An arginine flanked by two leucines sits near the start of the target, an Rrf2 family transcriptional regulator, at a site otherwise rich in hydrophobic side chains. The binder is a helical minibinder of 74 residues. Every structure and binding outcome here is predicted by computation, and none is measured.

Target sequence: MLRLTRRSEYGLMALAYLASRPGEYCSVREIVEELKLPKRLLAEVLKDLSRAELLEATRGPGGGYRLTQPAERLALARVVEVLEGPVAMTDCMAHSCDLEASCIIQTGIGRVTRNIRNVLEGMTVAELLPAQPETPLAV

Starting binder: GSEEEREREMERLFEEMAKLLEKLEKKYGEKAIKPYAIAVRLLFFIYAKFNRKASKRLLRNAKELAESLKEALS

This is the structural model for those sequences.
């Protein structure tokens, strides 16, 4: 129950790797070797993240993927939506859910939906880095 | 210290949320609770895989999510 899909886990691991190398294009081979992940699934995940404009790709020698924005601007809610599918967050959180009237948690639905959205939207790819810069001195 | 206290509280919250999700799933079915399950799984993945130290922000997010799950059951 507390496990994401492998697709989502591998995608988050790849994003963490790319976040540690801001501005650099990293090849699929490099990411596979560093993270010891299955190449075909990772390649598919990276391509999907690129189609969603979370990564940008370049071809040729020295090509690969990099983040399209600084890690602190890439929301994890968007990442999870891409990797787990649109039912995950967007329809319920936007109050435009086609199943809003039949949602069985409809009691307090606005509050529950808002709380979940706030948690996920307040989290970015920067959360995947070991030393989060916003809180090290505040502890 | 306070980091160790946050880690213990974080682990307690994940145990609680797992039980709450189990109850919600039995009551409403897997599809209905999927957004909540994904949010819990994401927080757990960040905690367990990338940030074993429970930051104040991560703990606050876990508390808010646990409260939302309790309200969904009531």

The binder's second helix makes most of the starting interface, with its first and third helices alongside. Mutated positions always belong to the binder, and the residues they touch belong to the target.

## Position 72

What does A72E do to a third-helix alanine with no steady target contact? Predicted affinity is about the same, so the starting binder remains the best design so far. Glu72 forms a salt bridge with the target's Arg111, but the binder's Glu71 loses its own. One bridge seems simply to replace the other.

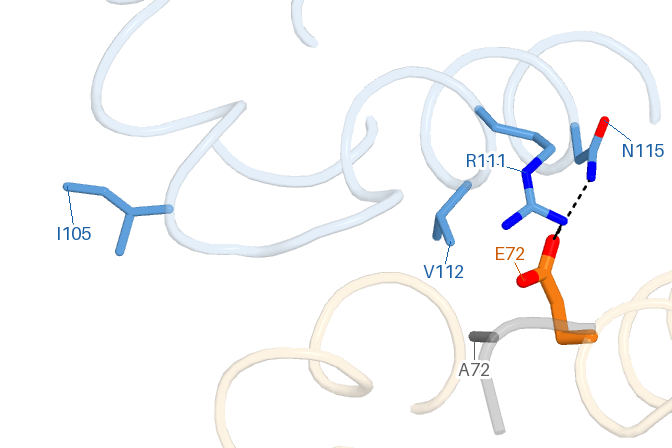
A72E near the target's Arg111, Val112 and Asn115, with the old side chain gray, the new one orange and target residues blue. In every panel, a dashed line is a polar contact in that particular model; only those that persist from model to model count as bonds in the text.

## Positions 38, 43, 58 and 71

How does a mutant with I38V, L43I, L58V and E71S fare? Ile38 rests against Glu84 and Ala88, Leu43 meets Met123, Leu58 grazes it, and Glu71 pairs with Arg111.

It is a poorer predicted binder. Ile43 keeps Met123, but Val38 and Ser71 make only glancing contacts and Val58 no steady one. Shorter side chains and the missing salt bridge may share the blame.

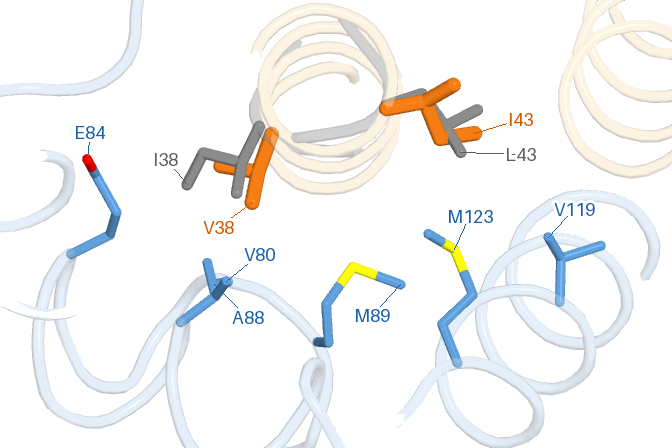
I38V and L43I with the target's Val80, Glu84, Ala88 and Met123.

## Positions 35, 38, 39 and 46

What follows from P35N, I38A, A39I and I46V along the second helix? Pro35 touches Ala88, Ile38 touches Glu84 and Ala88, Ala39 meets Leu120, and Ile46 meets Leu128.

The mutant is predicted to bind worse. Asn35 shifts to Val87 and Ile39 adds Ile116, while Ala38 loses steady contact and Val46 only brushes its neighbors. Trimming both isoleucines plausibly costs more than the additions return.

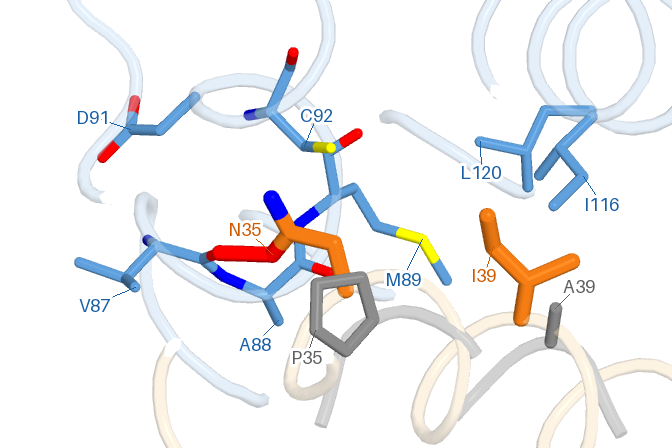
P35N and A39I with the target's Val87, Ala88, Ile116 and Leu120.

## Position 28

Does Y28F matter, when Tyr28 in the first helix has no steady partner? Predicted affinity is essentially unchanged, and the mutation is not kept. Without the hydroxyl, the ring settles against the target's Ile104, a contact apparently too peripheral to count.

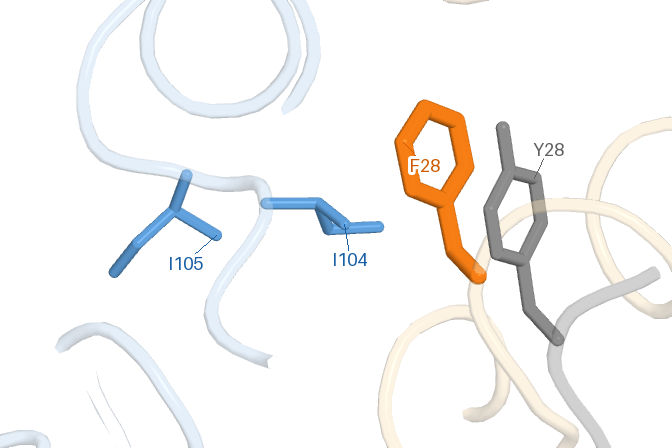
Y28F beside the target's Ile104 and Ile105.

## Position 50

What happens with F50P, where the second helix's Phe50 lies against Met13, Ala16 and Leu128? The mutant is less likely to bind, by the model. Pro50 makes no steady contact, and the binder's Lys49 lets go of the target's Met13. Proline offers little reach and no backbone NH, so it may also disturb the helix end.

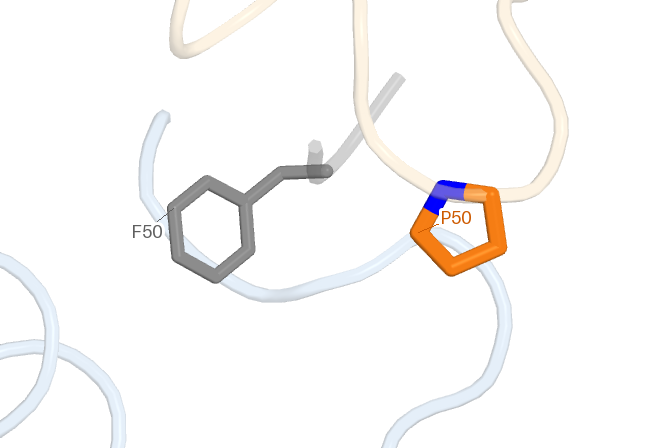
F50P, with the old binder laid onto the new pose and no target residue close enough to draw.

## Positions 36 and 42

How do Y36I and L42Q affect the second helix? Tyr36 covers Val112 and Ile116, while Leu42 sits among Leu12, Leu76 and Val80.

Predicted affinity is lower. Ile36 keeps the tyrosine's partners, but Gln42 retains only Val80. A polar amide in this hydrophobic hollow is the likelier cause, although neither mutation is tried alone.

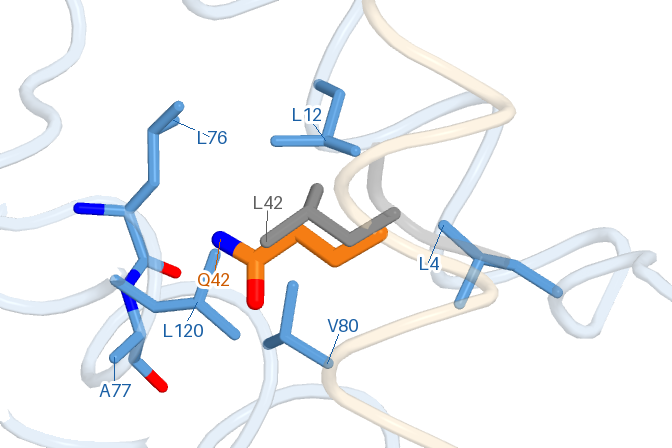
L42Q among the target's Leu12, Leu76 and Val80.

## Positions 41 and 46

What comes of pairing R41F with I46N? Arg41 runs along Leu2, Arg3 and Leu4 and hydrogen-bonds to the backbone of Arg3, while Ile46 contacts Leu128.

This mutant is predicted to bind far worse. It cannot be placed reliably on the target, so no new contacts can be read. Losing the arginine's hydrogen bond and making a hydrophobic contact polar could both contribute.

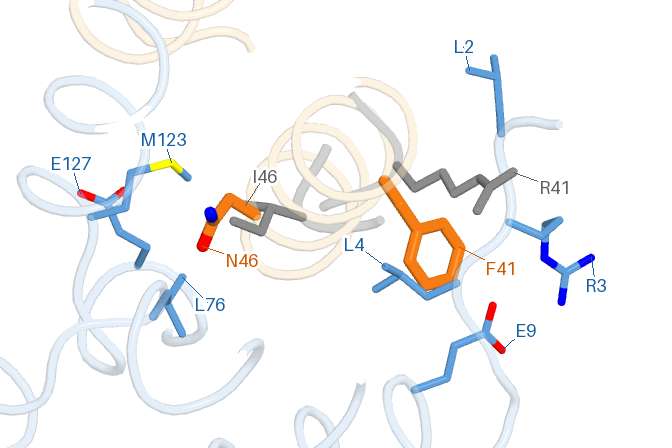
R41F and I46N, laid onto the earlier design's pose, near the target's Leu2, Arg3, Leu4 and Leu76.

## Positions 48 and 50

What do A48E and F50H do toward the end of the second helix? Ala48 has no steady partner, and Phe50 contacts Met13, Ala16 and Leu128.

The mutant is a better predicted binder and becomes the best design so far, carrying both mutations forward. Glu48 forms a salt bridge with Arg3, and His50 hydrogen-bonds to the backbone of Glu127. The binder's Leu42, Phe45 and Ile46 also gain hydrophobic contacts, though its Lys49 leaves the target's Met13. The polar links may seat the helix more snugly, but their shares cannot be separated.

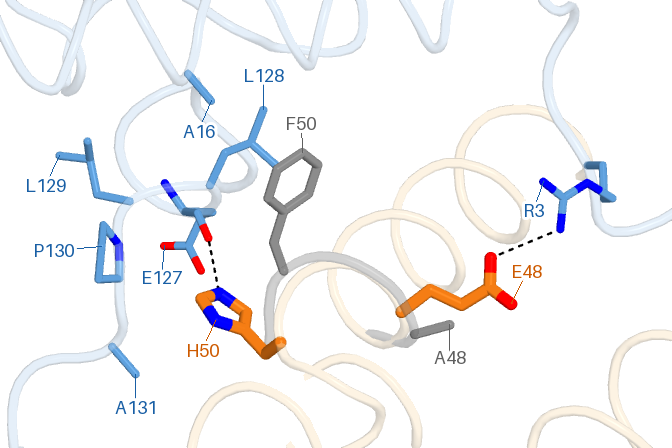
F50H and A48E with the target's Arg3, Ala16, Glu127 and Leu128.

## Positions 32, 34, 41 and 44

Where do A32E, K34R, R41K and F44R lead? Ala32 grazes Ile109, Lys34 has no steady partner, and Phe44 touches Leu2. Arg41 follows Leu2 through Leu4 and now hydrogen-bonds to the backbone of Met1.

Predicted affinity holds about level, and none is kept. Glu32 makes only faint contacts, Arg34 reaches Val87, and Lys41 keeps the arginine's packing without its hydrogen bond. Arg44 meets Met1 but brings positive charge near Arg3. Gains and losses may cancel.

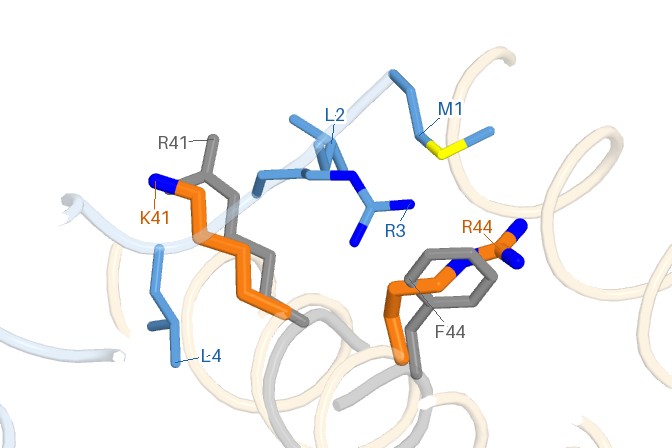
R41K and F44R beside the target's Met1, Leu2, Arg3 and Leu4.

## Positions 44 and 64

What about F44E with E64L? Phe44 leans on Leu2, and Glu64 in the third helix just brushes Val119.

The model makes this mutant less likely to bind. Leu64 sits more firmly on Val119, but Glu44 has no steady contact. Among other shifts, the binder's Arg41 loses its hydrogen bond to the target's Met1. Giving up contact with this end of the target may outweigh the leucine's addition.

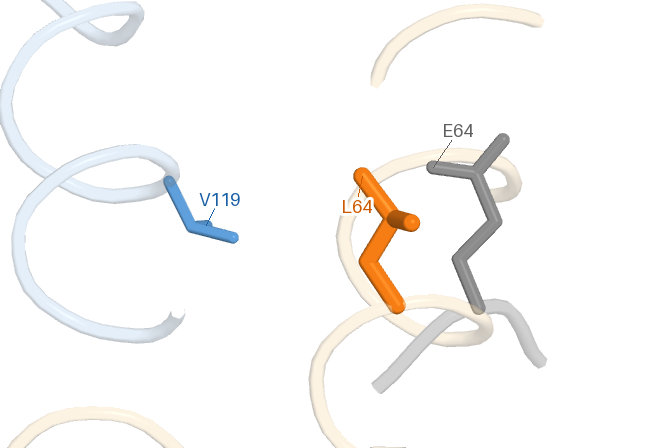
E64L next to the target's Val119.

## Position 49

How does K49F change things, given that Lys49 now touches Leu128? Predicted affinity is higher, and this mutant takes over as the best design so far. Phe49 spans Met13, Ala16 and Leu128, the patch the binder's Phe50 originally covered, and the binder's Phe45 also gains Met13. An aromatic ring probably suits this hydrophobic surface better than a charged lysine does.

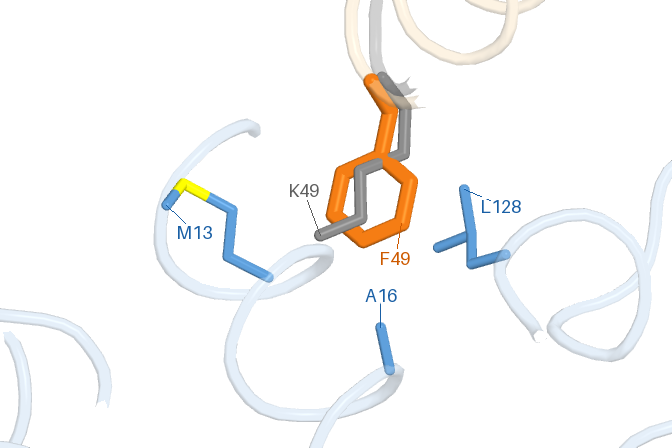
K49F against the target's Met13, Ala16 and Leu128.

## Positions 37, 41, 49 and 50

What results from A37L, R41F, F49K and H50F together? Ala37 has no steady partner, and Arg41 holds Met1 through Leu4. Phe49 covers its hydrophobic patch, while His50 bonds to the backbone of Glu127 and touches Leu128.

It is a far poorer predicted binder, with no trustworthy placement on the target. Positions 49 and 50 merely return to their starting residues, so suspicion falls on Leu37 and especially Phe41, which also appears in the earlier mutant that could not be placed.

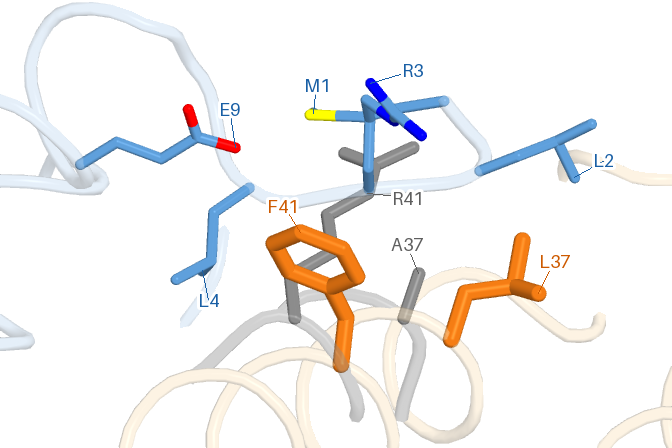
R41F and A37L near the target's Met1, Leu2, Arg3 and Leu4.

## Positions 32, 35, 45 and 56

How does the binder respond to A32E, P35A, F45M and K56R? Ala32 and Lys56 lack steady contacts, and Pro35 now meets Cys92 and Ile116. Phe45 nestles among Leu4, Glu9, Leu12, Met13 and Leu128.

Predicted affinity is far lower. Glu32 and Arg56 find no steady partners, Ala35 moves to Val87, and Met45 keeps only Leu12. The likeliest explanation is that a slender methionine cannot fill the space the ring occupies.

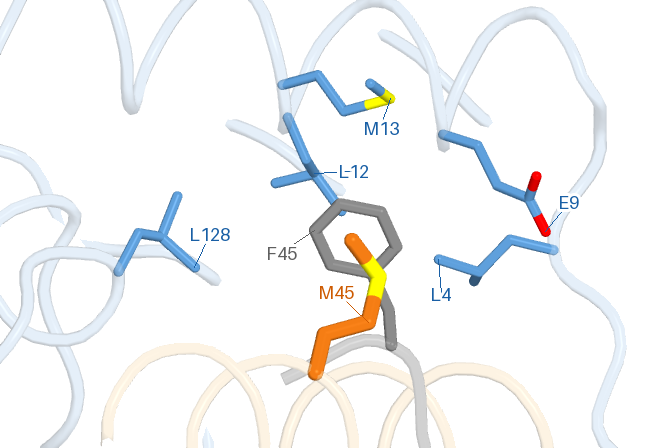
F45M among the target's Leu4, Glu9, Leu12, Met13 and Leu128.

## Position 41

What does R41W do on its own, replacing the arginine that follows Leu2 through Leu4 and bonds to Met1? The mutant is predicted to bind worse. Trp41 keeps Arg3 and Leu4 and reaches Ser8, Glu9 and Leu12, but drops Leu2 and the hydrogen bond. The binder's Phe14 and Phe44 also lose the target's Leu2, and its Phe45 loses Leu4. The bulky ring seems to displace this segment, echoing the mutants with Phe41.

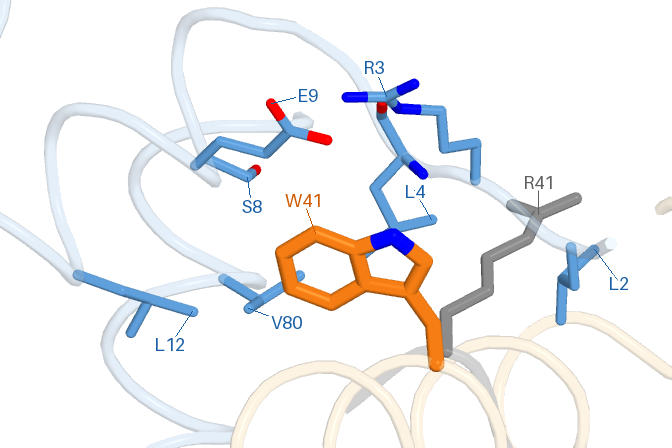
R41W with the target's Leu2, Arg3, Leu4, Ser8, Glu9 and Leu12.

## Positions 45 and 50

What is the effect of F45M with H50M? Phe45 contacts Leu4, Glu9, Leu12, Met13 and Leu128, while His50 engages Glu127 and Leu128.

By the model, this mutant is far less likely to bind. Met45 again holds only Leu12, and Met50 trades the hydrogen bond for contact with Pro130. Both mutants containing F45M suffer large predicted losses, which points to the missing ring, though the mutation is never isolated.

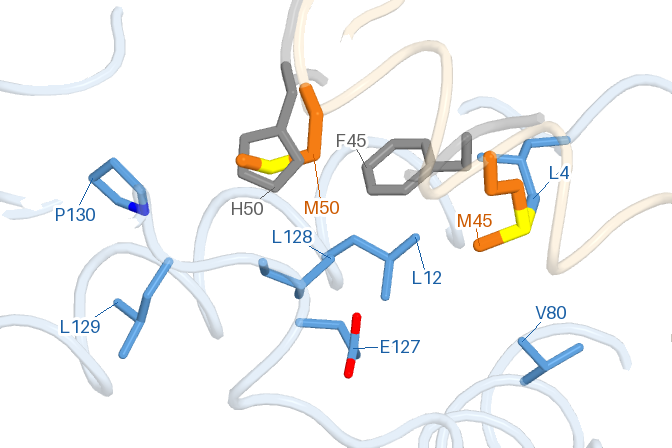
F45M and H50M with the target's Leu4, Leu12, Glu127, Leu128 and Pro130.

## Positions 32, 36, 41 and 68

How do A32R, Y36F, R41K and S68L play out? Ala32 has no steady partner, Tyr36 covers Val112 and Ile116, Arg41 holds Met1 through Leu4, and Ser68 skims Val112 and Asn115.

The mutant is predicted to bind better and becomes the best design so far. Phe36 adds Ile109, Leu68 rests firmly on Val112 and Asn115, and Arg32 makes only light contacts. Lys41 keeps Leu2 through Leu4 without the hydrogen bond. The binder's Glu71 regains its salt bridge to the target's Arg111, and its Ala72 reaches Ile109. Closer packing around the target's Val112 is a plausible cause, though no single mutation can take the credit.

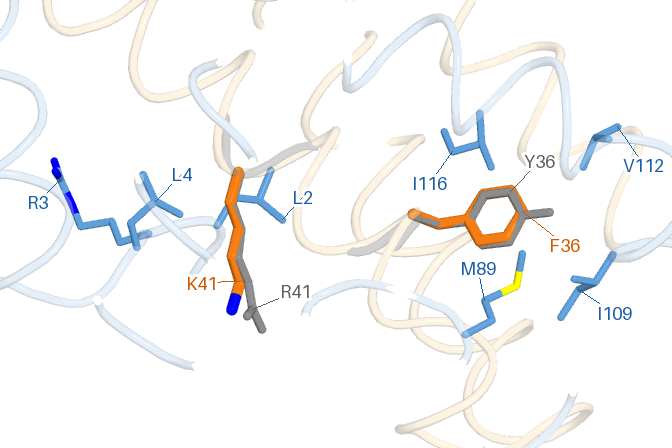
R41K and Y36F with the target's Leu2, Arg3, Leu4, Ile109, Val112 and Ile116.

## The resulting binder

The overall best design carries A32R, Y36F, R41K, A48E, K49F, F50H and S68L. Its predicted affinity is far higher than the starting binder's, and its interface is modelled with confidence.

Final binder: GSEEEREREMERLFEEMAKLLEKLEKKYGEKRIKPFAIAVKLLFFIYEFHNRKASKRLLRNAKELAELLKEALS

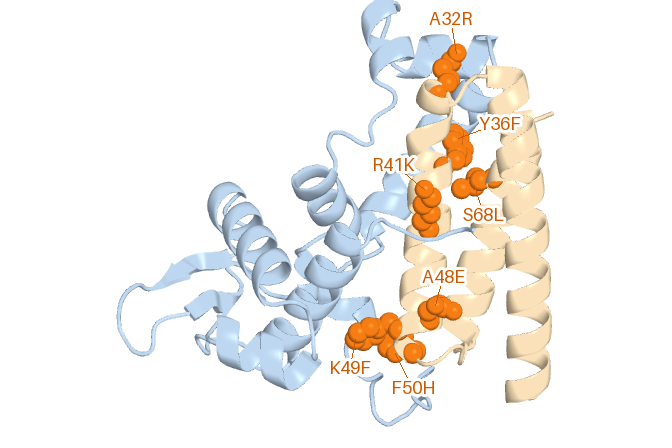
The whole final complex, with the target pale blue, the binder pale orange and side chains that differ from the start as orange spheres.

What does this target want from a binder? The predictions favor a hydrophobic face on the second helix. Phe45 fits among the target's Leu4, Leu12, Met13 and Leu128, with Phe49 beside it over Ala16 and Leu128, while the binder's Ile38, Leu42 and Ile46 supply aliphatic bulk. Phe36 and Leu68 cover the area around the target's Val112. Position 41 suits a long, flexible arginine or lysine along the target's Leu2 through Leu4.

Around this core, the favored design makes polar links, pairing Glu48 with the target's Arg3, His50 with the backbone of its Glu127, Arg57 with that residue's side chain, and Glu71 with the target's Arg111.

The predictions disfavor aromatic rings at binder position 41 and proline at 50. On evidence from combined mutations, they also argue against methionine at 45, polar residues at 42 or 46, glutamate at 44, and smaller side chains at 38 or 46.